Dipeptidase E: review of a minibinder interface

The landmark of this site on dipeptidase E from Bacteroidota is a serine, set in a G-x-S-x-G motif and surrounded mostly by loops. All structures and changes in binding described here come from computation, not from measurement.

Target sequence: MRLLLISNSTMAGEPYLDYCKNDIADFLGNDRVEALFIPYAGVSMTYDEYEAKVKTRFNEVGHDVVSIHHFNDPIKAVQDAKAIIVGGGSTWHLLHEVRRHGLIEQIRTKVEDGTPYIGWSAGSNLTCPTIKTTNDMPIIDPKGFEALNLIPFQINPHYLDKTAQGHGGESRQQRIEEFLIVNQDITVAGLREGCMFIYENGKLTHKGERTCRIFKYGEEFYELSSGDDFNFLMK

Starting binder, 73 residues: MGYYFDSELYDEFKNYLYKRFKEAGLEFTTDELYEFAFEAHSIWYMAYPGIEIEDYIDEHFDELLEEFKKEYQ

In silico complex, binder last:
Amino acid sequence: MRLLLISNSTMAGEPYLDYCKNDIADFLGNDRVEALFIPYAGVSMTYDEYEAKVKTRFNEVGHDVVSIHHFNDPIKAVQDAKAIIVGGGSTWHLLHEVRRHGLIEQIRTKVEDGTPYIGWSAGSNLTCPTIKTTNDMPIIDPKGFEALNLIPFQINPHYLDKTAQGHGGESRQQRIEEFLIVNQDITVAGLREGCMFIYENGKLTHKGERTCRIFKYGEEFYELSSGDDFNFLMK
Amino acid sequence: MGYYFDSELYDEFKNYLYKRFKEAGLEFTTDELYEFAFEAHSIWYMAYPGIEIEDYIDEHFDELLEEFKKEYQ
Repeated sequence: MRLLLISNSTMAGEPYLDYCKNDIADFLGNDRVEALFIPYAGVSMTYDEYEAKVKTRFNEVGHDVVSIHHFNDPIKAVQDAKAIIVGGGSTWHLLHEVRRHGLIEQIRTKVEDGTPYIGWSAGSNLTCPTIKTTNDMPIIDPKGFEALNLIPFQINPHYLDKTAQGHGGESRQQRIEEFLIVNQDITVAGLREGCMFIYENGKLTHKGERTCRIFKYGEEFYELSSGDDFNFLMK
Repeated sequence: MGYYFDSELYDEFKNYLYKRFKEAGLEFTTDELYEFAFEAHSIWYMAYPGIEIEDYIDEHFDELLEEFKKEYQ
């Protein structure tokens, strides 16, 4: 199984997917790939507009994408895919559409058989057992929380360290700790912007200049850096 | 949790806010900008339907700048 799980599409002041374009290229390899793009997280733009934005970056690094919305048979499109790319946006809408099209098992099987998977934001959440650790408001009922279950831990993408001074509301830390009170048997990784997970050759690695925060029920959180052992998350 | 998050809208909002704050000569950390932008884009989306990101930020820039300074300085 091969996964590239990116926290965010864009660093502030930089073009879309620019900071991670070489990670995408390295993950896909030297031979040109026409990857299947799943745009369902995109609710604020058309799927054609989203495809064009993603295609620009993939073309720059010698690859291409074709969005699943062009196919009359999305199940067949997944079965034929050479790589699967899942974009960010609304994680709840993403799961709703993936399930509605009958794609949960199709994507899971295809990726488990060795087809590379790249996701950012909502696309990284989709690989988790559930989407319960996403950041977005549940704008639609996806008819259950179960996602692809390609990894045995939860990701919180776009992880943020603090609430502003004099500002109300719960921090990200508080929300994750609350989740763990009722979901005690799972680990959560706070994946900071600019960072990603790479799973290949049976090994999970973290890349990026910022640390990854690890949460387990009944334990204080701790930080891991790129180069530290992350393989325990896969158990 | 009473806030909206769409990672594509958040990234777009964050990117334009970064540009405007840099033009104003503001100094900030990545965490400060990203935390502020996360909440500000949620307010924009929920309270200002149909107003484009750039138009919202430009129209409310003085308020956004003053709130940022109050919270992070």

That serine is target S121, which hydrogen-bonds to binder S7. The binder's first helix runs past target S9 to G13 and reaches Y50 and K53. Its second helix and C-terminus meet the target loop from L160 to Q165. Mutations always refer to the binder, and the starting design is the first lead.

(1) When D11E and E71Q are applied, predicted binding strengthens. Binder E11 gives up the aspartate's hydrogen bond to target S9, still rests on T10, and remains near the like-charged E193. Binder Q71 keeps the backbone hydrogen bond to target Q165. These contacts do not explain the gain, but both mutations carry forward in the current lead.

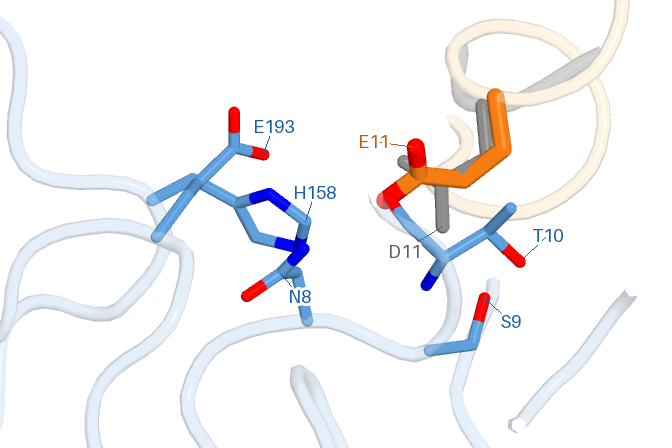
D11E beside target S9, T10 and E193, with the old side chain gray, the new one orange and target residues blue. Each close-up shows one of several predicted models, with close polar atoms joined by dashes; the text goes by what most predictions agree on, which may be fewer bonds.

(2) For the E8M and K14L variant, we'd expect weaker binding than the current lead's. Binder E8 hydrogen-bonds to target Y16 and Y50 and forms a salt bridge with K53, whereas methionine only packs against M45 and Y50. Leucine at 14 still touches target A12 but loses the salt bridge to E193 and the bond to T10's backbone. Either loss of charge pairing could be responsible.

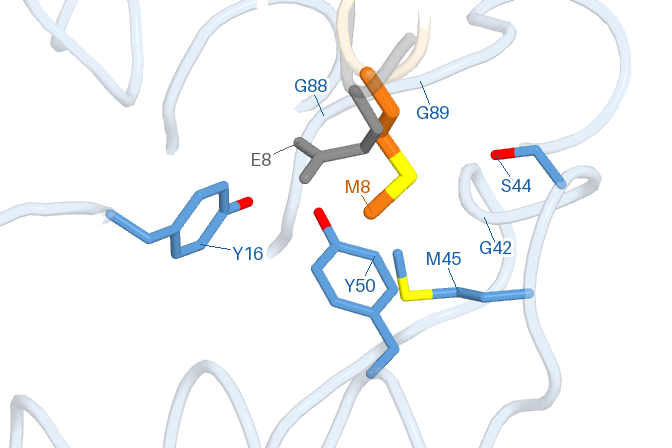
E8M with target Y16, M45 and Y50.

(3) In terms of predicted binding, L9D with N15S is a step backward. Binder position 9 trades packing against target S44 for a hydrogen bond to it. Serine at 15, apparently too short, loses the asparagine's bond to the backbone of target G13 and only grazes that loop.

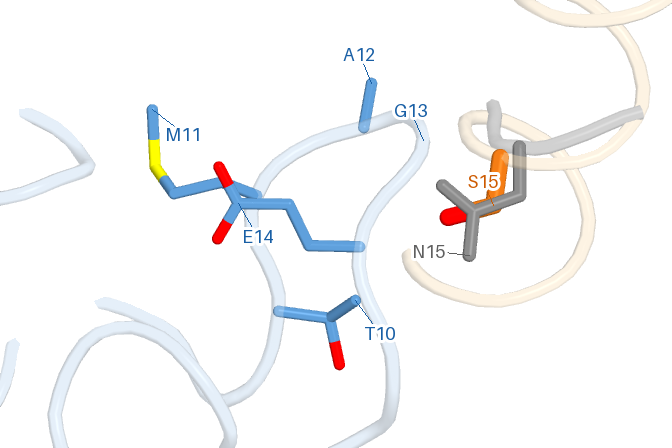
N15S along the target loop from T10 to E14.

(4) With D6N and Y10I in place, the binder appears to fall far below the current lead, and no reliable pose emerges. In the lead, binder D6 lies against target G89, while binder Y10 packs on target H158 and E193 and hydrogen-bonds to the latter. Isoleucine cannot supply that bond, though D6N may also contribute.

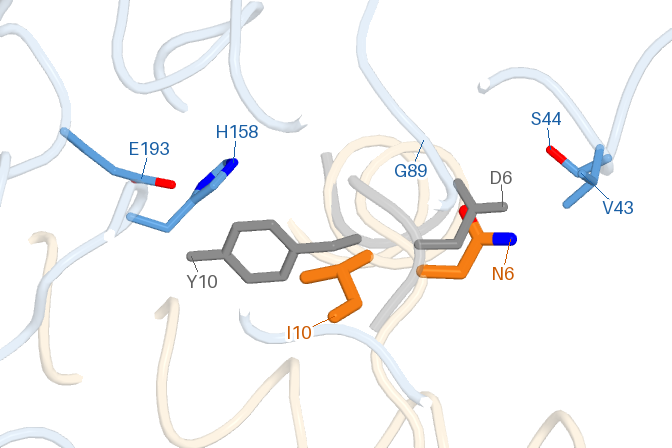
D6N and Y10I with target S44, G89, H158 and E193.

(5) Given D6L and Y34L, predicted binding drops. Leucine at 6 loses the contact with target G89 and finds no lasting replacement. Binder Y34 packs against target M11, A12 and E193 and hydrogen-bonds to A12's backbone. Leucine there touches L160 and E193 instead, probably lacking the reach to hold the M11 loop.

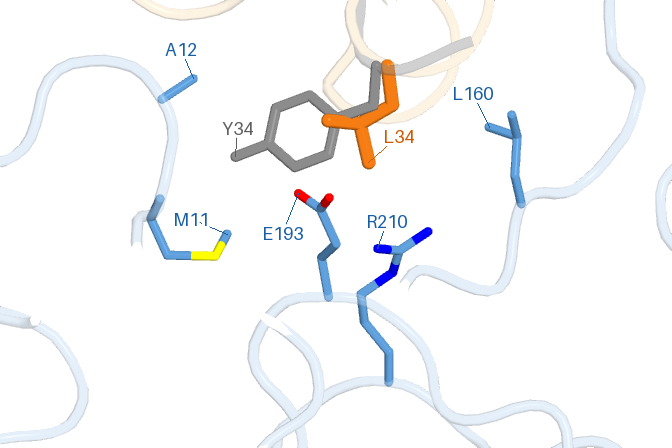
Y34L among target M11, A12, L160 and E193.

(6) If the binder takes E8S and N15Y, it is predicted to bind far less strongly, with no dependable pose. Serine is uncharged and probably too short to reproduce the glutamate's links to target Y16, Y50 and K53. Tyrosine brings a bulky ring where binder N15 meets the backbone of target G13. Their effects cannot be separated.

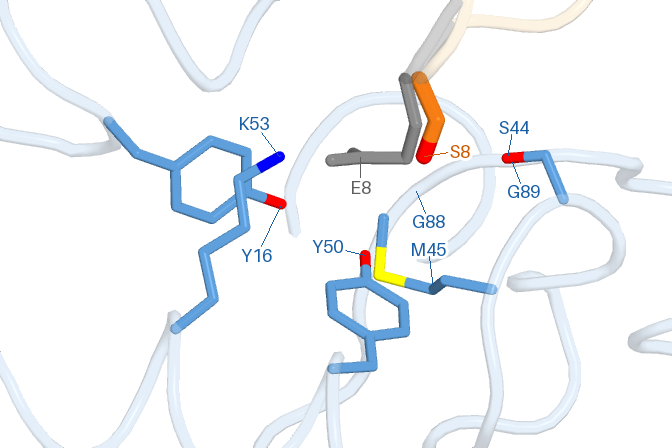
E8S with target Y16, Y50 and K53.

(7) When D31K and F38Y are applied, modelled binding weakens. Lysine at 31 removes a repulsion with target D161 but hardly touches it, and forfeits the salt bridge to R210. Tyrosine at 38 packs on target L160 as phenylalanine does. Binder E35 also loses its hydrogen bonds to target T163 and A164, suggesting a disturbed fit along this loop.

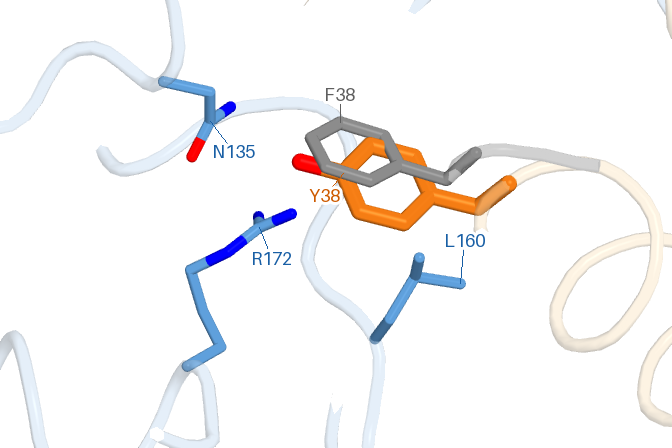
F38Y with target N135, L160 and R172.

(8) For the L9T and Y72S variant, we'd expect much weaker binding, and its placement on the target is uncertain. In the current lead, binder L9 covers target S44 and binder Y72 lies against target T163 and A164. Both replacements are smaller and more polar, so lost packing is a plausible cause.

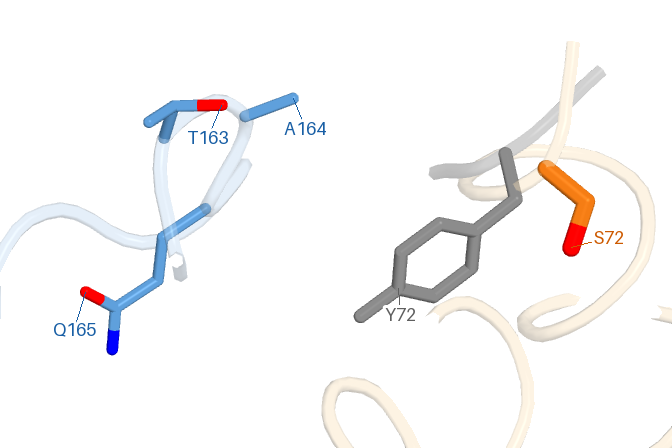
Y72S beside target T163, A164 and Q165.

(9) In terms of predicted binding, F5V with E8Q is a step down. Valine only brushes the surface where binder F5 packs against target N135, D136 and H158. Glutamine at 8 keeps a hydrogen bond to target Y50 and adds one to G88's backbone, but loses Y16 and the K53 salt bridge. A glutamate's shape without its charge may not suffice, though the missing ring confounds this.

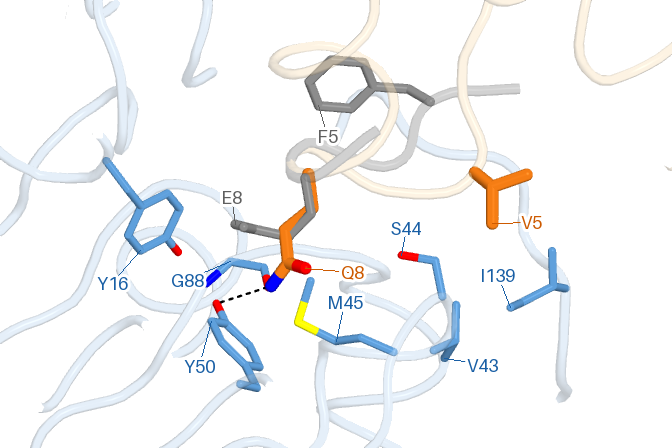
E8Q and F5V with target Y16, M45, Y50, G88 and I139.

(10) With E8M and L33M in place, the modelled binder underperforms the current lead. Methionine at 8 packs against target M45, Y50, G88 and G89 but makes none of the glutamate's polar contacts. Binder position 33 has little contact before or after, so this variant points more directly to the carboxylate at 8.

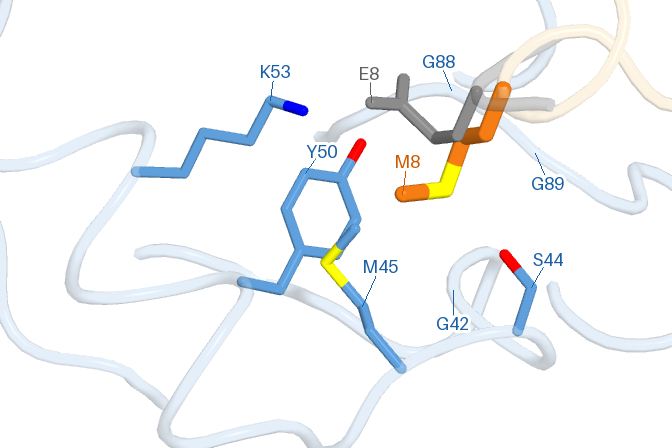
E8M among target M45, Y50, K53, G88 and G89.

(11) Given F5N and Q71N, predicted binding falls. Asparagine at 71 preserves the backbone bond to target Q165. At 5 it merely skims target D136 and M137, giving up the ring's packing on N135, D136 and H158. As with valine, a smaller side chain seems to leave this surface uncovered.

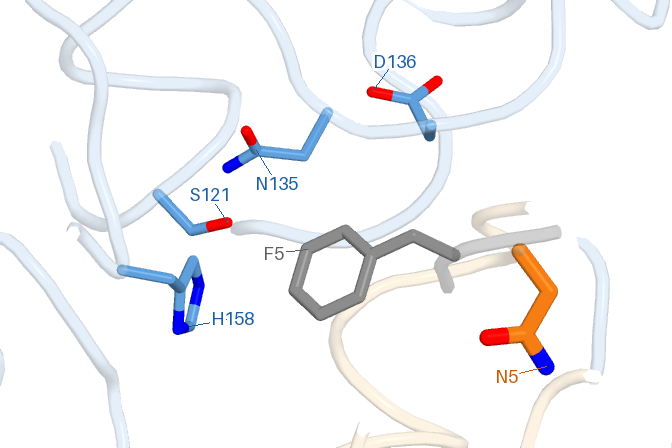
F5N with target N135, D136 and H158.

(12) If the binder takes E11D and K69R, it should bind less strongly. Aspartate restores the hydrogen bond to target S9 and remains near E193, while binder position 69 makes no lasting contact either way. Together with variant 1, this suggests that glutamate suits position 11 better, for reasons the contacts do not reveal.

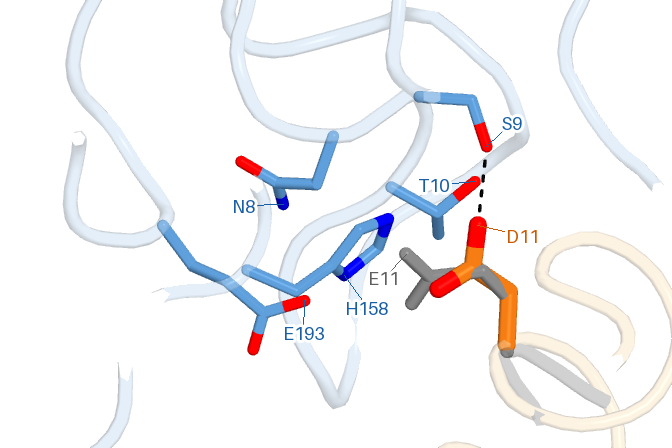
E11D near target S9, T10 and E193.

(13) When E11Q and E35S are applied, predicted binding weakens. Glutamine at 11 replaces the repulsion with hydrogen bonds to target H158 and E193. Serine at 35, however, bonds only to the backbone of target K162, losing T163 and A164. Binder Q71 also lets go of target Q165, and binder Y72 of T163. Loosening of this loop could mask any benefit at 11.

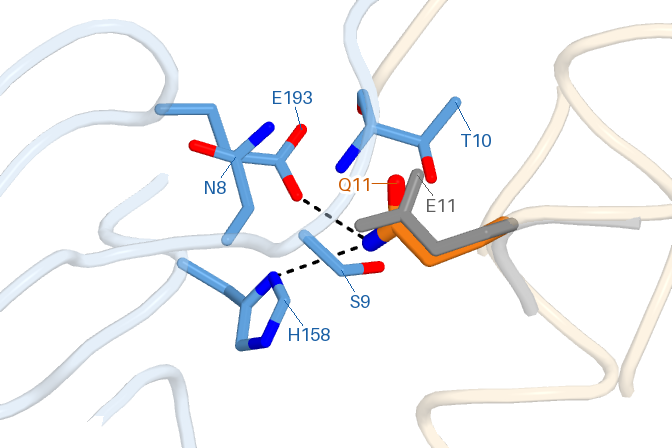
E11Q with target T10, H158 and E193.

(14) For the D31N and Y45W variant, we'd expect stronger binding than the current lead's. Binder D31 sits between the opposite charges of target D161 and R210. Neutral asparagine sheds the repulsion and hydrogen-bonds to R210, T163 and D161's backbone, which may outweigh the lost salt bridge. Binder position 45 makes no lasting contact, although an indirect effect is possible. Both mutations join the lead.

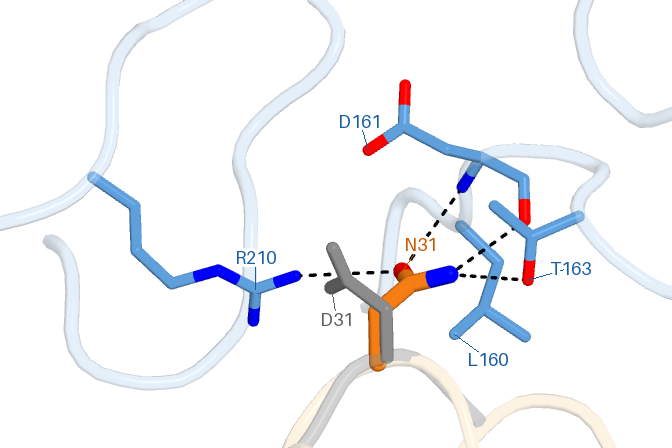
D31N among target D161, T163 and R210.

(15) In terms of predicted binding, E12R with Y18I is a large step backward, leaving no trustworthy pose. Binder E12 has no lasting target contact in the current lead, whereas binder Y18 lies against target A12 and G13. A flat ring probably suits that stretch better than branched isoleucine, but the charge reversal could matter too.

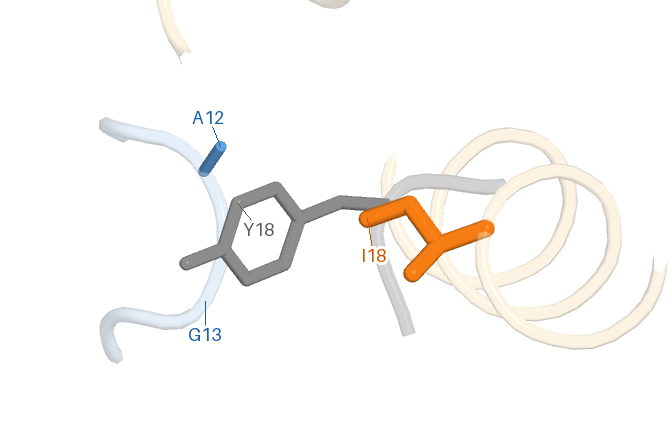
Y18I beside target A12 and G13.

(16) With S7L and Y34M in place, the binder appears to fall well short of the current lead. Leucine at 7 packs on target G89 and H158 but loses the hydrogen bonds to S121 and G89's backbone. Methionine at 34, like leucine earlier, leaves target M11 and A12 for L160. Binder Y10 also loses its hold on target H158 and its bond to E193. Nonpolar packing seems a poor substitute for these hydroxyl-bearing residues.

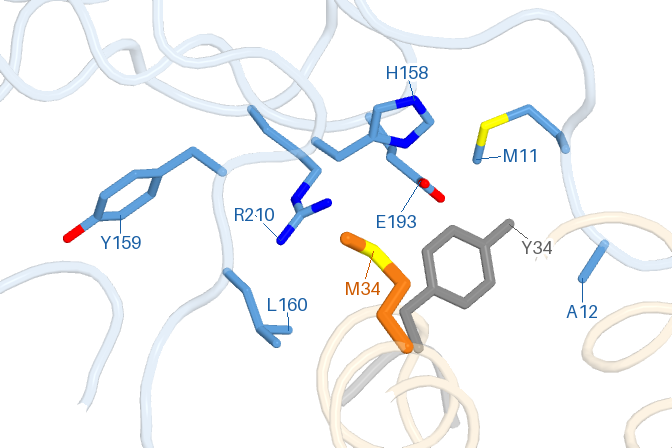
Y34M among target M11, A12, L160 and E193.

(17) Given E32D and E52K, predicted binding rises. Binder E32 only grazes target T163, while the shorter aspartate hydrogen-bonds to it. Binder position 52 has no lasting contact in either form. The new bond is a plausible cause, although the shift in overall charge may contribute. Both mutations are kept.

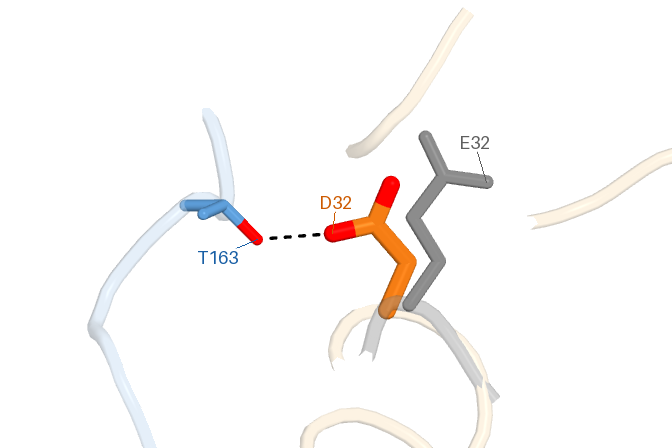
E32D beside target T163.

Variant 17 is the best design overall, combining D11E, D31N, E32D, Y45W, E52K and E71Q. It is predicted to bind far better than the starting design, with a confidently modelled interface.

Final binder: MGYYFDSELYEEFKNYLYKRFKEAGLEFTTNDLYEFAFEAHSIWWMAYPGIKIEDYIDEHFDELLEEFKKQYQ

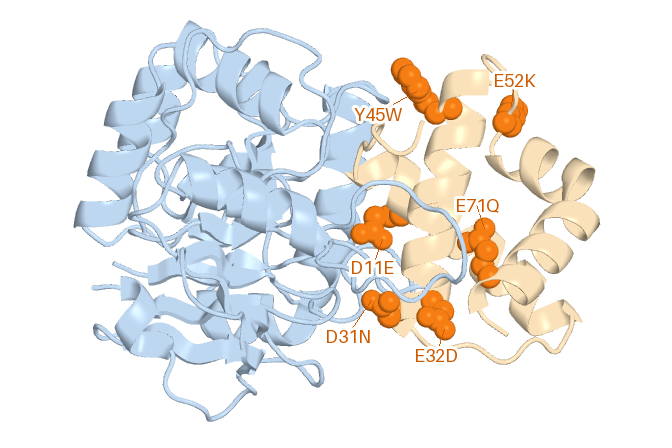
The final complex, with the target pale blue, the binder pale orange and side chains that differ from the start as orange spheres.

Because every variant pairs mutations, individual preferences remain inferences. The predictions most consistently favor glutamate at binder position 8, facing target Y16, Y50 and K53. They also favor small, polar S7 against target S121 and G89, N15 against the G13 backbone, and K14 opposite E193. Glutamate is preferred to aspartate at binder position 11, despite the nearby like charge.

Aromatic binder residues supply much of the packing: F5 on target N135, D136 and H158, Y10 on H158 and E193, Y34 on M11 and A12, Y18 on A12 and G13, and Y72 on T163 and A164. Along the target's D161 to A164 loop, the predictions favor hydrogen bonding from neutral N31, short D32 and long E35 on the binder. They argue against shrinking the rings, removing the charge at 8, placing lysine at 31 near target R210, or exchanging well-placed polar side chains for hydrophobic ones.